Q: The target is Group-specific protein: MNNGLKFKIFELHCLVQKTYSDIKIACDIAIYQENTSKYLISLGFLNKSYMTYIEAKRFYRENEELVSVEFDNFFDMYDKLENELKQVISTEDKNPSLLHSRLDQFQQKVENINDLIKVLQNAR

The starting nanobody, numbered sequentially along its chain, is: QLQLVESGGGLVQAGGSLRLSCTASGSTRSMGWFRQGPGKEREFVAVISRSGGLTYYVDSVKGRFTISRDNAKNTLYLQMNSLKSEDTAVYYCAALSSYDTSKLYWGKGTRVTVSS

A: All structures and binding effects discussed here are computed predictions, not measurements.

Q: What does L54G, in the binder's CDR2 loop, do?

A: Predicted affinity increases, and this becomes the best design so far. Leu54 rests against the target's Phe10 and Cys14, whereas Gly54 only grazes Phe10. Binder Arg42 also loses a backbone hydrogen bond to target Asn3. Lost contacts don't explain a gain, but glycine's flexibility may let the loop settle more comfortably.

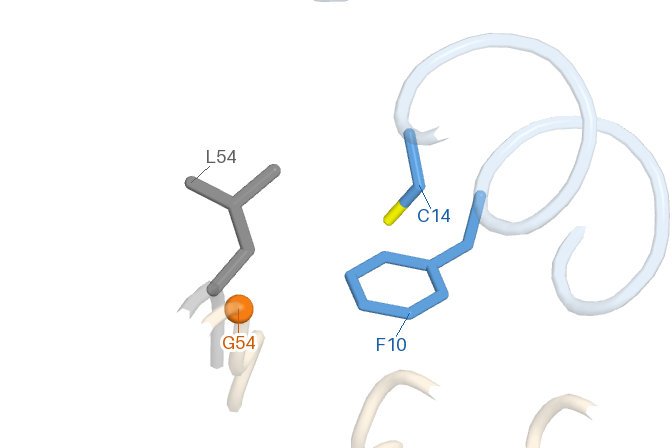
L54G, with the old side chain in gray, the new residue in orange, and target Phe10 and Cys14 in blue. Throughout, dashed lines are the polar contacts of just the one model drawn; the text follows the consensus of the predictions, so the two can differ.

Q: Keeping Gly54, what about I48L?

A: The modelled interaction gets much weaker, so the mutation is dropped. Ile48 hardly reaches target Phe10, yet with leucine the binder has no reliable placement. The different branching may disturb the nanobody's own packing at the base of CDR2.

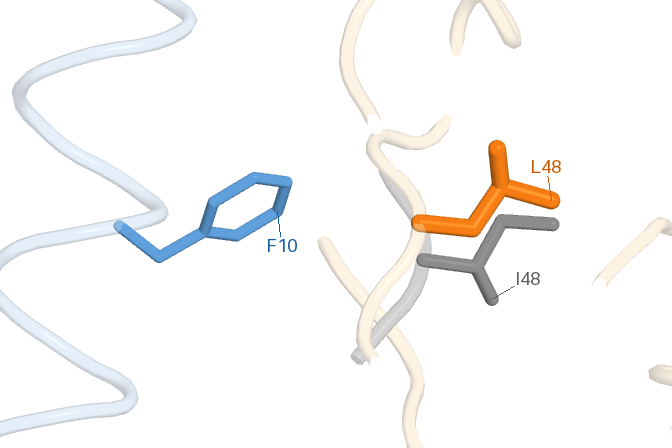
I48L beside target Phe10.

Q: How does R29S, in CDR1, fare?

A: Predicted affinity is far lower. Arg29 lies against target Glu11 and forms salt bridges with Glu11 and Glu55, both on helices. With serine, no convincing complex emerges. Reach, bulk and charge all go at once, so their roles can't be separated here. Arg29 stays.

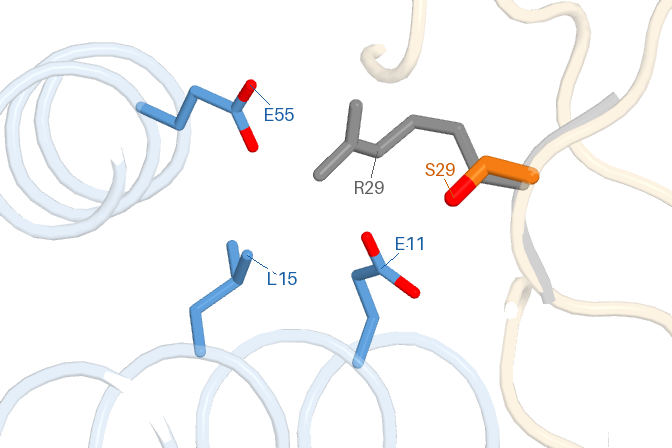
R29S laid onto the earlier design's pose, with target Glu11, Leu15 and Glu55.

Q: And G53S/G54L in CDR2?

A: Predicted affinity decreases, and both glycines remain. Position 53 makes no lasting target contact either way, while the restored Leu54 lies against target Phe10, Cys14 and Gln17. The loss fits the earlier preference for glycine at 54, although Ser53 could contribute. More contact need not mean a better design.

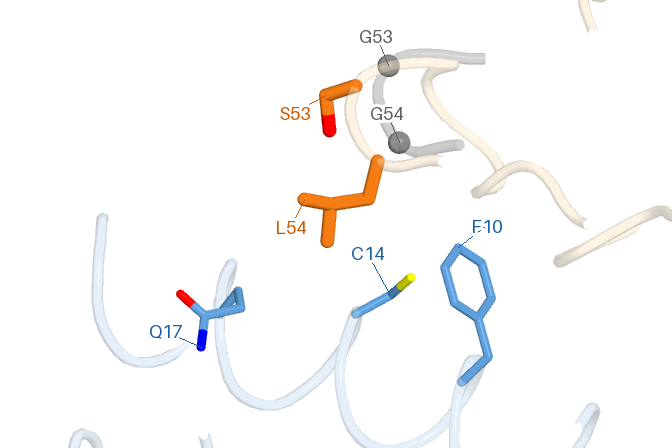
G53S/G54L near target Phe10, Cys14 and Gln17.

Q: What happens with S102T/L104G in CDR3?

A: The modelled interaction is much weaker, and neither mutation is kept. Beforehand, Ser102 has a backbone hydrogen bond to target Lys8, and Leu104 leans on target Phe7. Afterwards, the binding arrangement is uncertain. Stripping hydrophobic cover from Phe7 is a plausible cause, but threonine's effect isn't isolated.

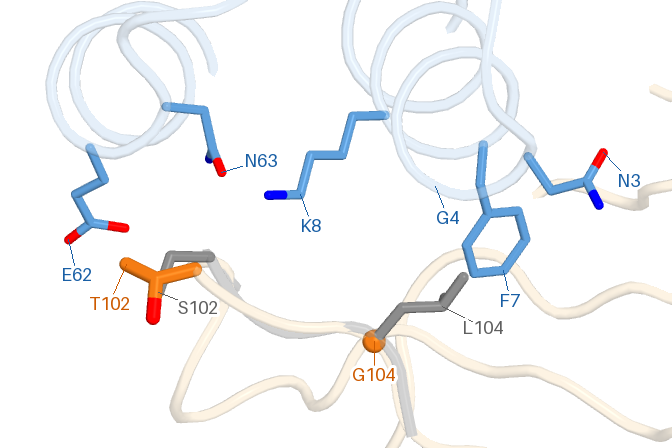
S102T/L104G with target Asn3, Gly4, Phe7, Lys8, Glu62 and Asn63.

Q: What about R29N/L104Y?

A: Predicted affinity decreases sharply, so the pair is discarded. The binder can't be placed with confidence, leaving nothing to compare with Arg29's salt bridges or Leu104's contact with target Phe7. Asparagine may be too short, tyrosine too bulky for its spot, or both.

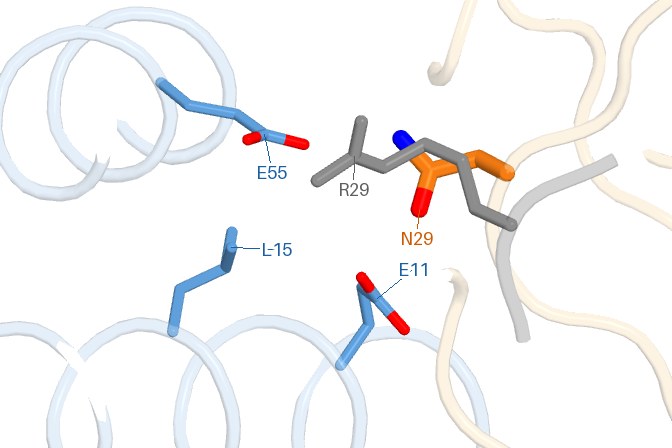
R29N near target Glu11, Leu15 and Glu55.

Q: And L104M on its own?

A: Predicted affinity is about the same, and Leu104 stays. Methionine preserves the contact with target Phe7 and also reaches Gly4. A flexible hydrophobic side chain of similar size seems able to do leucine's job.

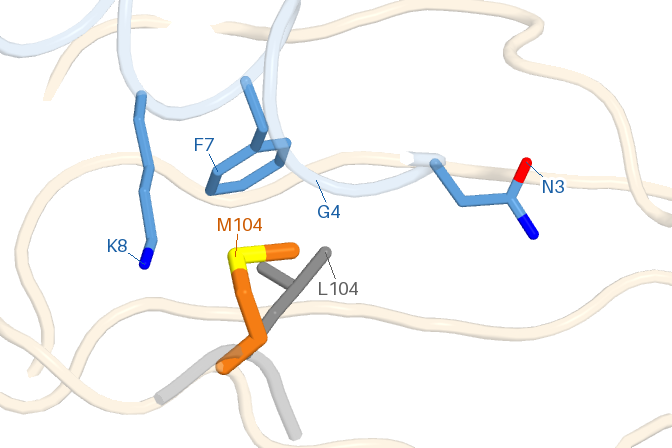
L104M with target Asn3, Gly4, Phe7 and Lys8.

Q: What does G54Y/L96R, spanning CDR2 and CDR3, do?

A: The modelled interaction gets weaker, so neither carries forward. Tyr54 covers target Phe10 and Cys14, much as leucine does. Leu96 touches target Phe7, Glu11 and Phe59, but Arg96 gives up both rings and forms a salt bridge with Glu11. Binder Arg29 loses its hold on that glutamate, and binder Ser30 shifts its packing from Phe10 to Glu11. The new charge pair may merely displace an existing one, though either mutation could cause the decline.

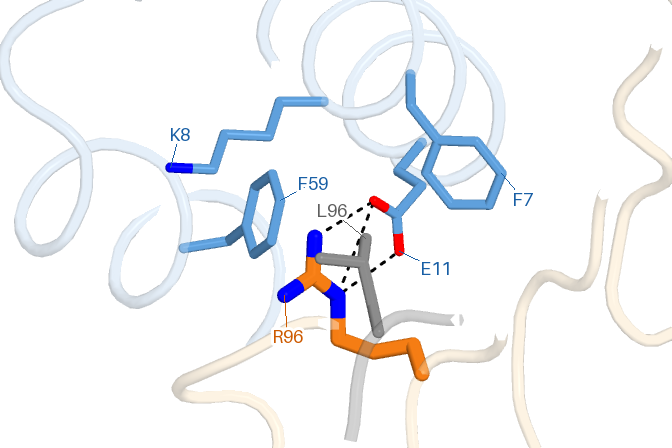
L96R among target Phe7, Lys8, Glu11 and Phe59.

Q: How about A94V/Y99I, at the base and middle of CDR3?

A: There is little change in predicted affinity, and the pair is set aside. Valine at 94 sits against target Phe7, as alanine does. Tyr99 has no steady partner, and Ile99 only brushes target Arg58, so the interface gains little.

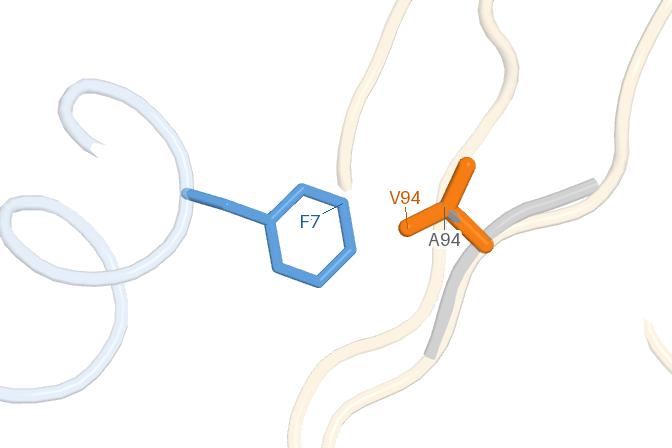
A94V next to target Phe7.

Q: What comes of S49D in CDR2?

A: The modelled interaction is essentially unchanged. Ser49 touches target Phe10 and Cys14, while aspartate retains only Phe10. The position apparently tolerates a small charged residue without benefiting, so Ser49 remains.

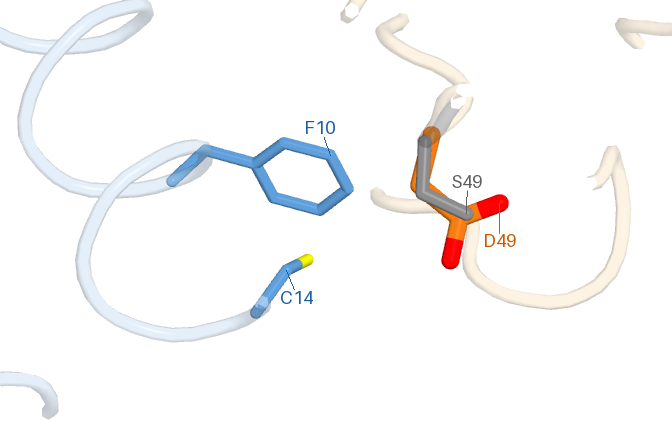
S49D beside target Phe10 and Cys14.

Q: And R29H?

A: Predicted affinity is lower, and the best design so far still carries only L54G. The histidine design has no dependable binding geometry. Being shorter than arginine and mostly uncharged, histidine may give up the contacts with target Glu11 and Glu55 without supplying enough packing in return.

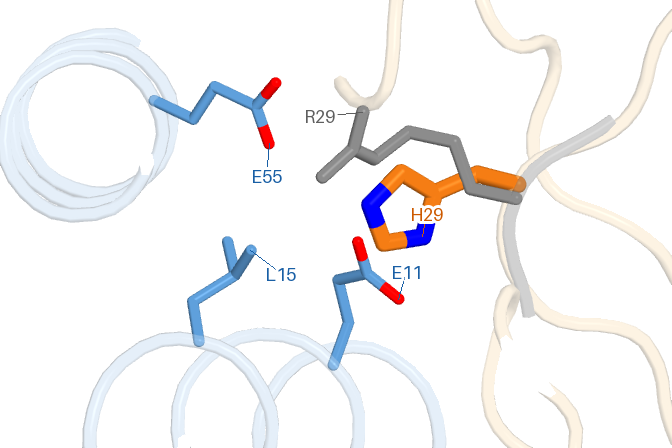
R29H superimposed on the earlier design's pose, with target Glu11, Leu15 and Glu55.

Q: What does R50S/G53S do in CDR2?

A: Predicted affinity is much higher, making this the best design so far. Arg50 has no stable target contact, but Ser50 makes both backbone and side-chain hydrogen bonds to target Glu11. A small hydroxyl donor suits a nearby carboxylate. Position 53 still has no steady partner.

Elsewhere, binder Arg29 gains packing against target Phe59, and binder Thr101 gains hydrogen bonds to target Lys8 and Asn63. Binder Ser30 and Tyr56 ease off target Phe10, and Tyr56 also leaves Gln121. The contacts point toward Ser50, but this design doesn't separate the two mutations.

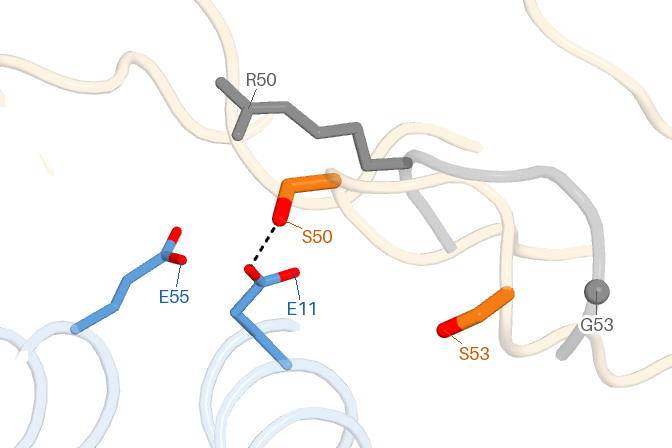
R50S/G53S with target Glu11 and Glu55.

Q: With both serines carried forward, what about V47L/Y56F, flanking CDR2?

A: The modelled interaction becomes far weaker, and the pair is rejected. Leu47 touches target Phe7 and Phe10, as valine does. Phe56 presses against target Phe10 and Gln121, where tyrosine only skims Phe10. Binder Thr101 and Trp106 gain packing too, but binder Ser49 leaves Phe10 and Ser50 loses its hydrogen bonds to target Glu11. The altered hydrophobic packing may pull CDR2 out of position.

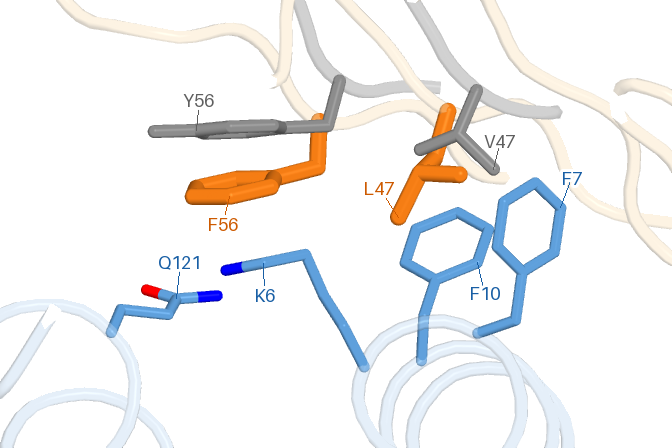
V47L/Y56F near target Lys6, Phe7, Phe10 and Gln121.

Q: What is the effect of S98T in CDR3?

A: Predicted affinity holds roughly level, so Ser98 stays. Neither side chain engages the target consistently. A salt bridge appears between binder Arg29 and target Glu62, with no evident benefit.

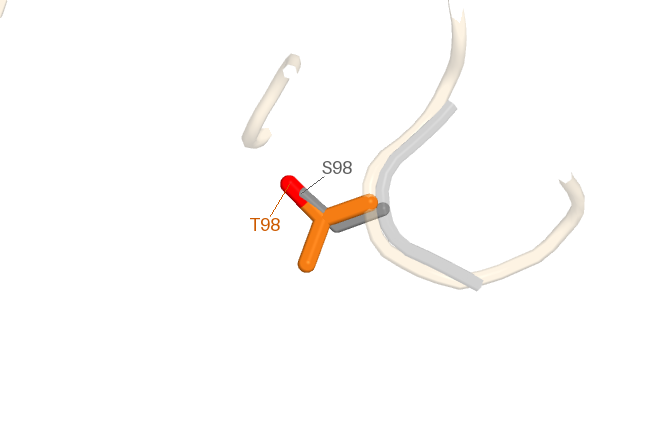
S98T, with no target residue close enough to draw.

Q: And S50K?

A: Predicted affinity decreases, so Ser50 is retained. Lysine loses the hydrogen bonds to target Glu11 and finds no lasting replacement. Binder Ser30 and Tyr56 return to target Phe10, while binder Arg29 leaves target Phe59 and binder Thr101 loses its bond to target Lys8. Because Ser53 is still present, this supports a contribution from Ser50 itself. A short, well-placed donor seems more useful here than a long side chain of complementary charge.

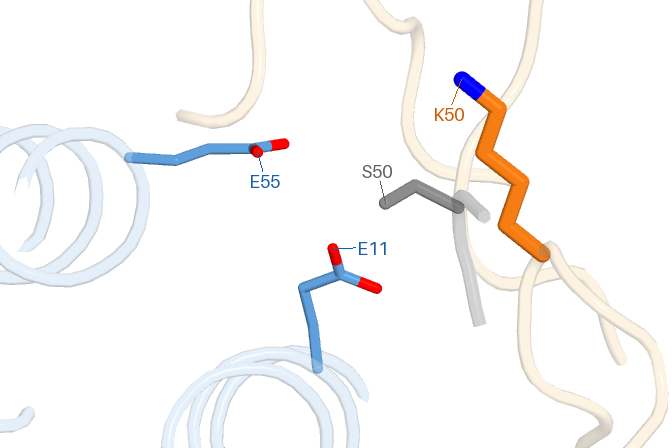
S50K near target Glu11 and Glu55.

Q: What does R29N do alone in this background?

A: It makes the modelled interaction much weaker and is dropped. Here Arg29 lies against target Glu11 and Phe59 and forms a salt bridge with Glu55, whereas Asn29 scarcely reaches Phe59. Binder Ser30 also loses its backbone hydrogen bond to Glu11, and binder Ser49 its contact with target Phe10. A short residue at 29 seems to leave the surrounding interface unsupported.

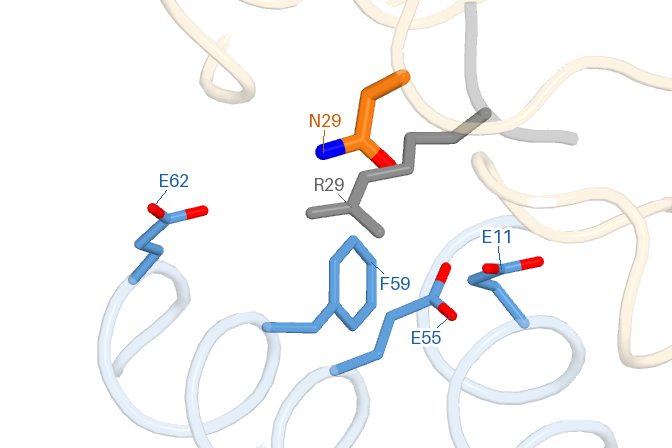
R29N with target Glu11, Glu55, Phe59 and Glu62.

Q: And R29Y?

A: Predicted affinity increases, and Tyr29 joins the best design so far. Tyrosine keeps the packing against target Glu11 and Phe59, although the Glu55 salt bridge goes and binder Ser30 loses contact with target Phe7. Positive charge is therefore dispensable in this background. Taken with serine, asparagine and histidine, this suggests that reach and packing surface matter most, and a large aromatic ring is a natural neighbour for Phe59.

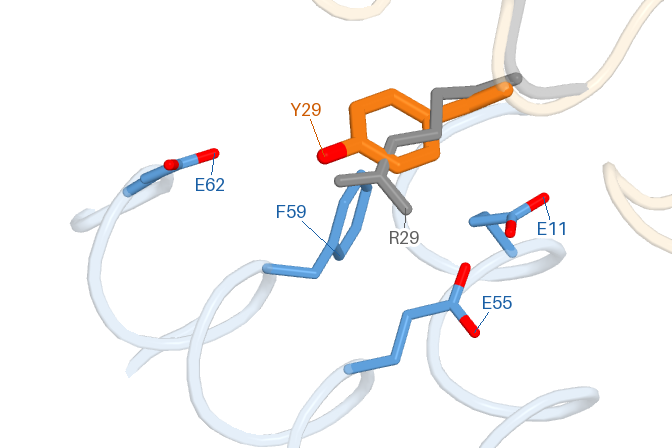
R29Y with target Glu11, Glu55, Phe59 and Glu62.

Q: What about G32P, in the strand after CDR1?

A: Predicted affinity is far lower, and Gly32 stays. Glycine lightly touches target Phe7. Proline meets that ring more fully, as does binder Phe44, but binder Ala94 loses it, and binder Phe34 and Leu104 lose target Asn3. Proline may take up space the ring needs, and could also distort the strand.

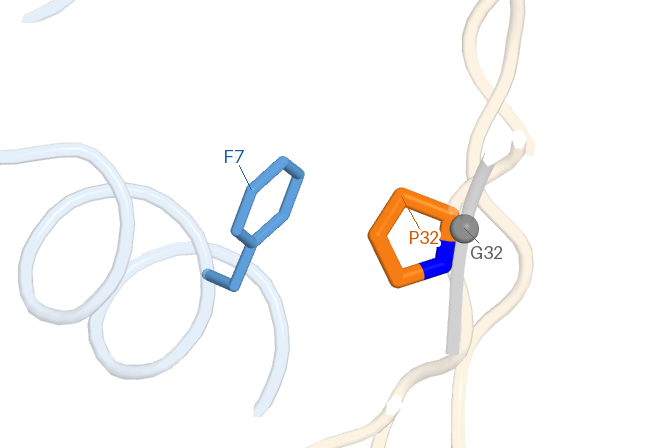
G32P beside target Phe7.

Q: And G32F?

A: The modelled interaction again gets much weaker, so glycine remains. Phe32 lies against target Phe7, and binder Tyr29 gains a hydrogen bond to target Arg58. However, binder Phe34, Ala94 and Leu96 lose their contacts with target Asn3, Phe7 and Lys8, respectively. Both replacements suggest that glycine's value is the room it leaves for Phe7.

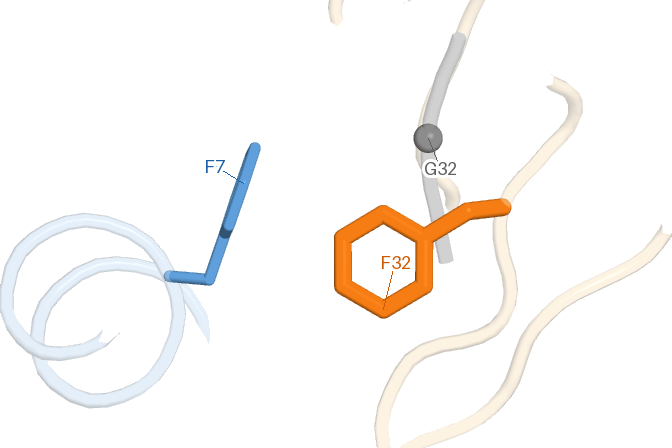
G32F beside target Phe7.

Q: Which design is best overall?

A: The one carrying R29Y/R50S/G53S/L54G, with a confidently modelled interface and much higher predicted affinity than the start: QLQLVESGGGLVQAGGSLRLSCTASGSTYSMGWFRQGPGKEREFVAVISSSGSGTYYVDSVKGRFTISRDNAKNTLYLQMNSLKSEDTAVYYCAALSSYDTSKLYWGKGTRVTVSS

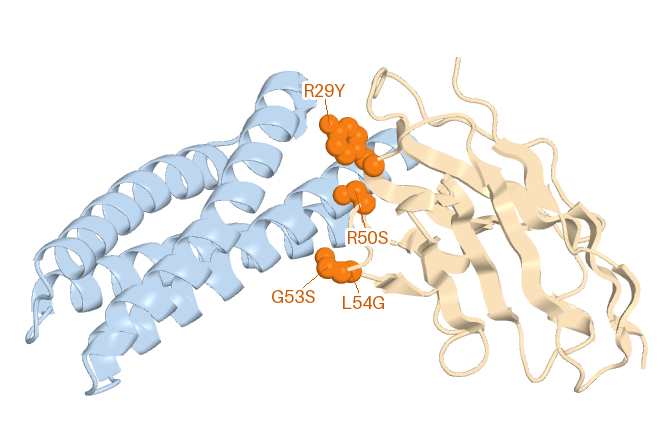
The final complex, with the target pale blue, the binder pale orange and side chains that differ from the start as orange spheres.

Q: What does this target want from a binder?

A: The predictions favor hydrophobic cover for the target's Phe7 and Phe10, together with hydrogen bonds to its Glu11. Binder Phe34, Val47, Ala94, Leu96 and Leu104 surround Phe7, with Gly32 apparently leaving room and methionine acceptable at 104. Binder Val47 and Ser49 meet Phe10, Ser30 and Ser50 supply small donors for Glu11, and Thr101 bonds to target Lys8 and Asn63. Binder position 29 does best with a large side chain spanning target Glu11 and Phe59, tyrosine ahead of arginine, and position 54 with glycine.

They disfavor shorter residues at binder position 29, long positive ones at 50, proline or phenylalanine at 32, and leucine at 48. Extra contact is best avoided when it comes at the cost of the hydrogen bonds to target Glu11 or the fit around target Phe7.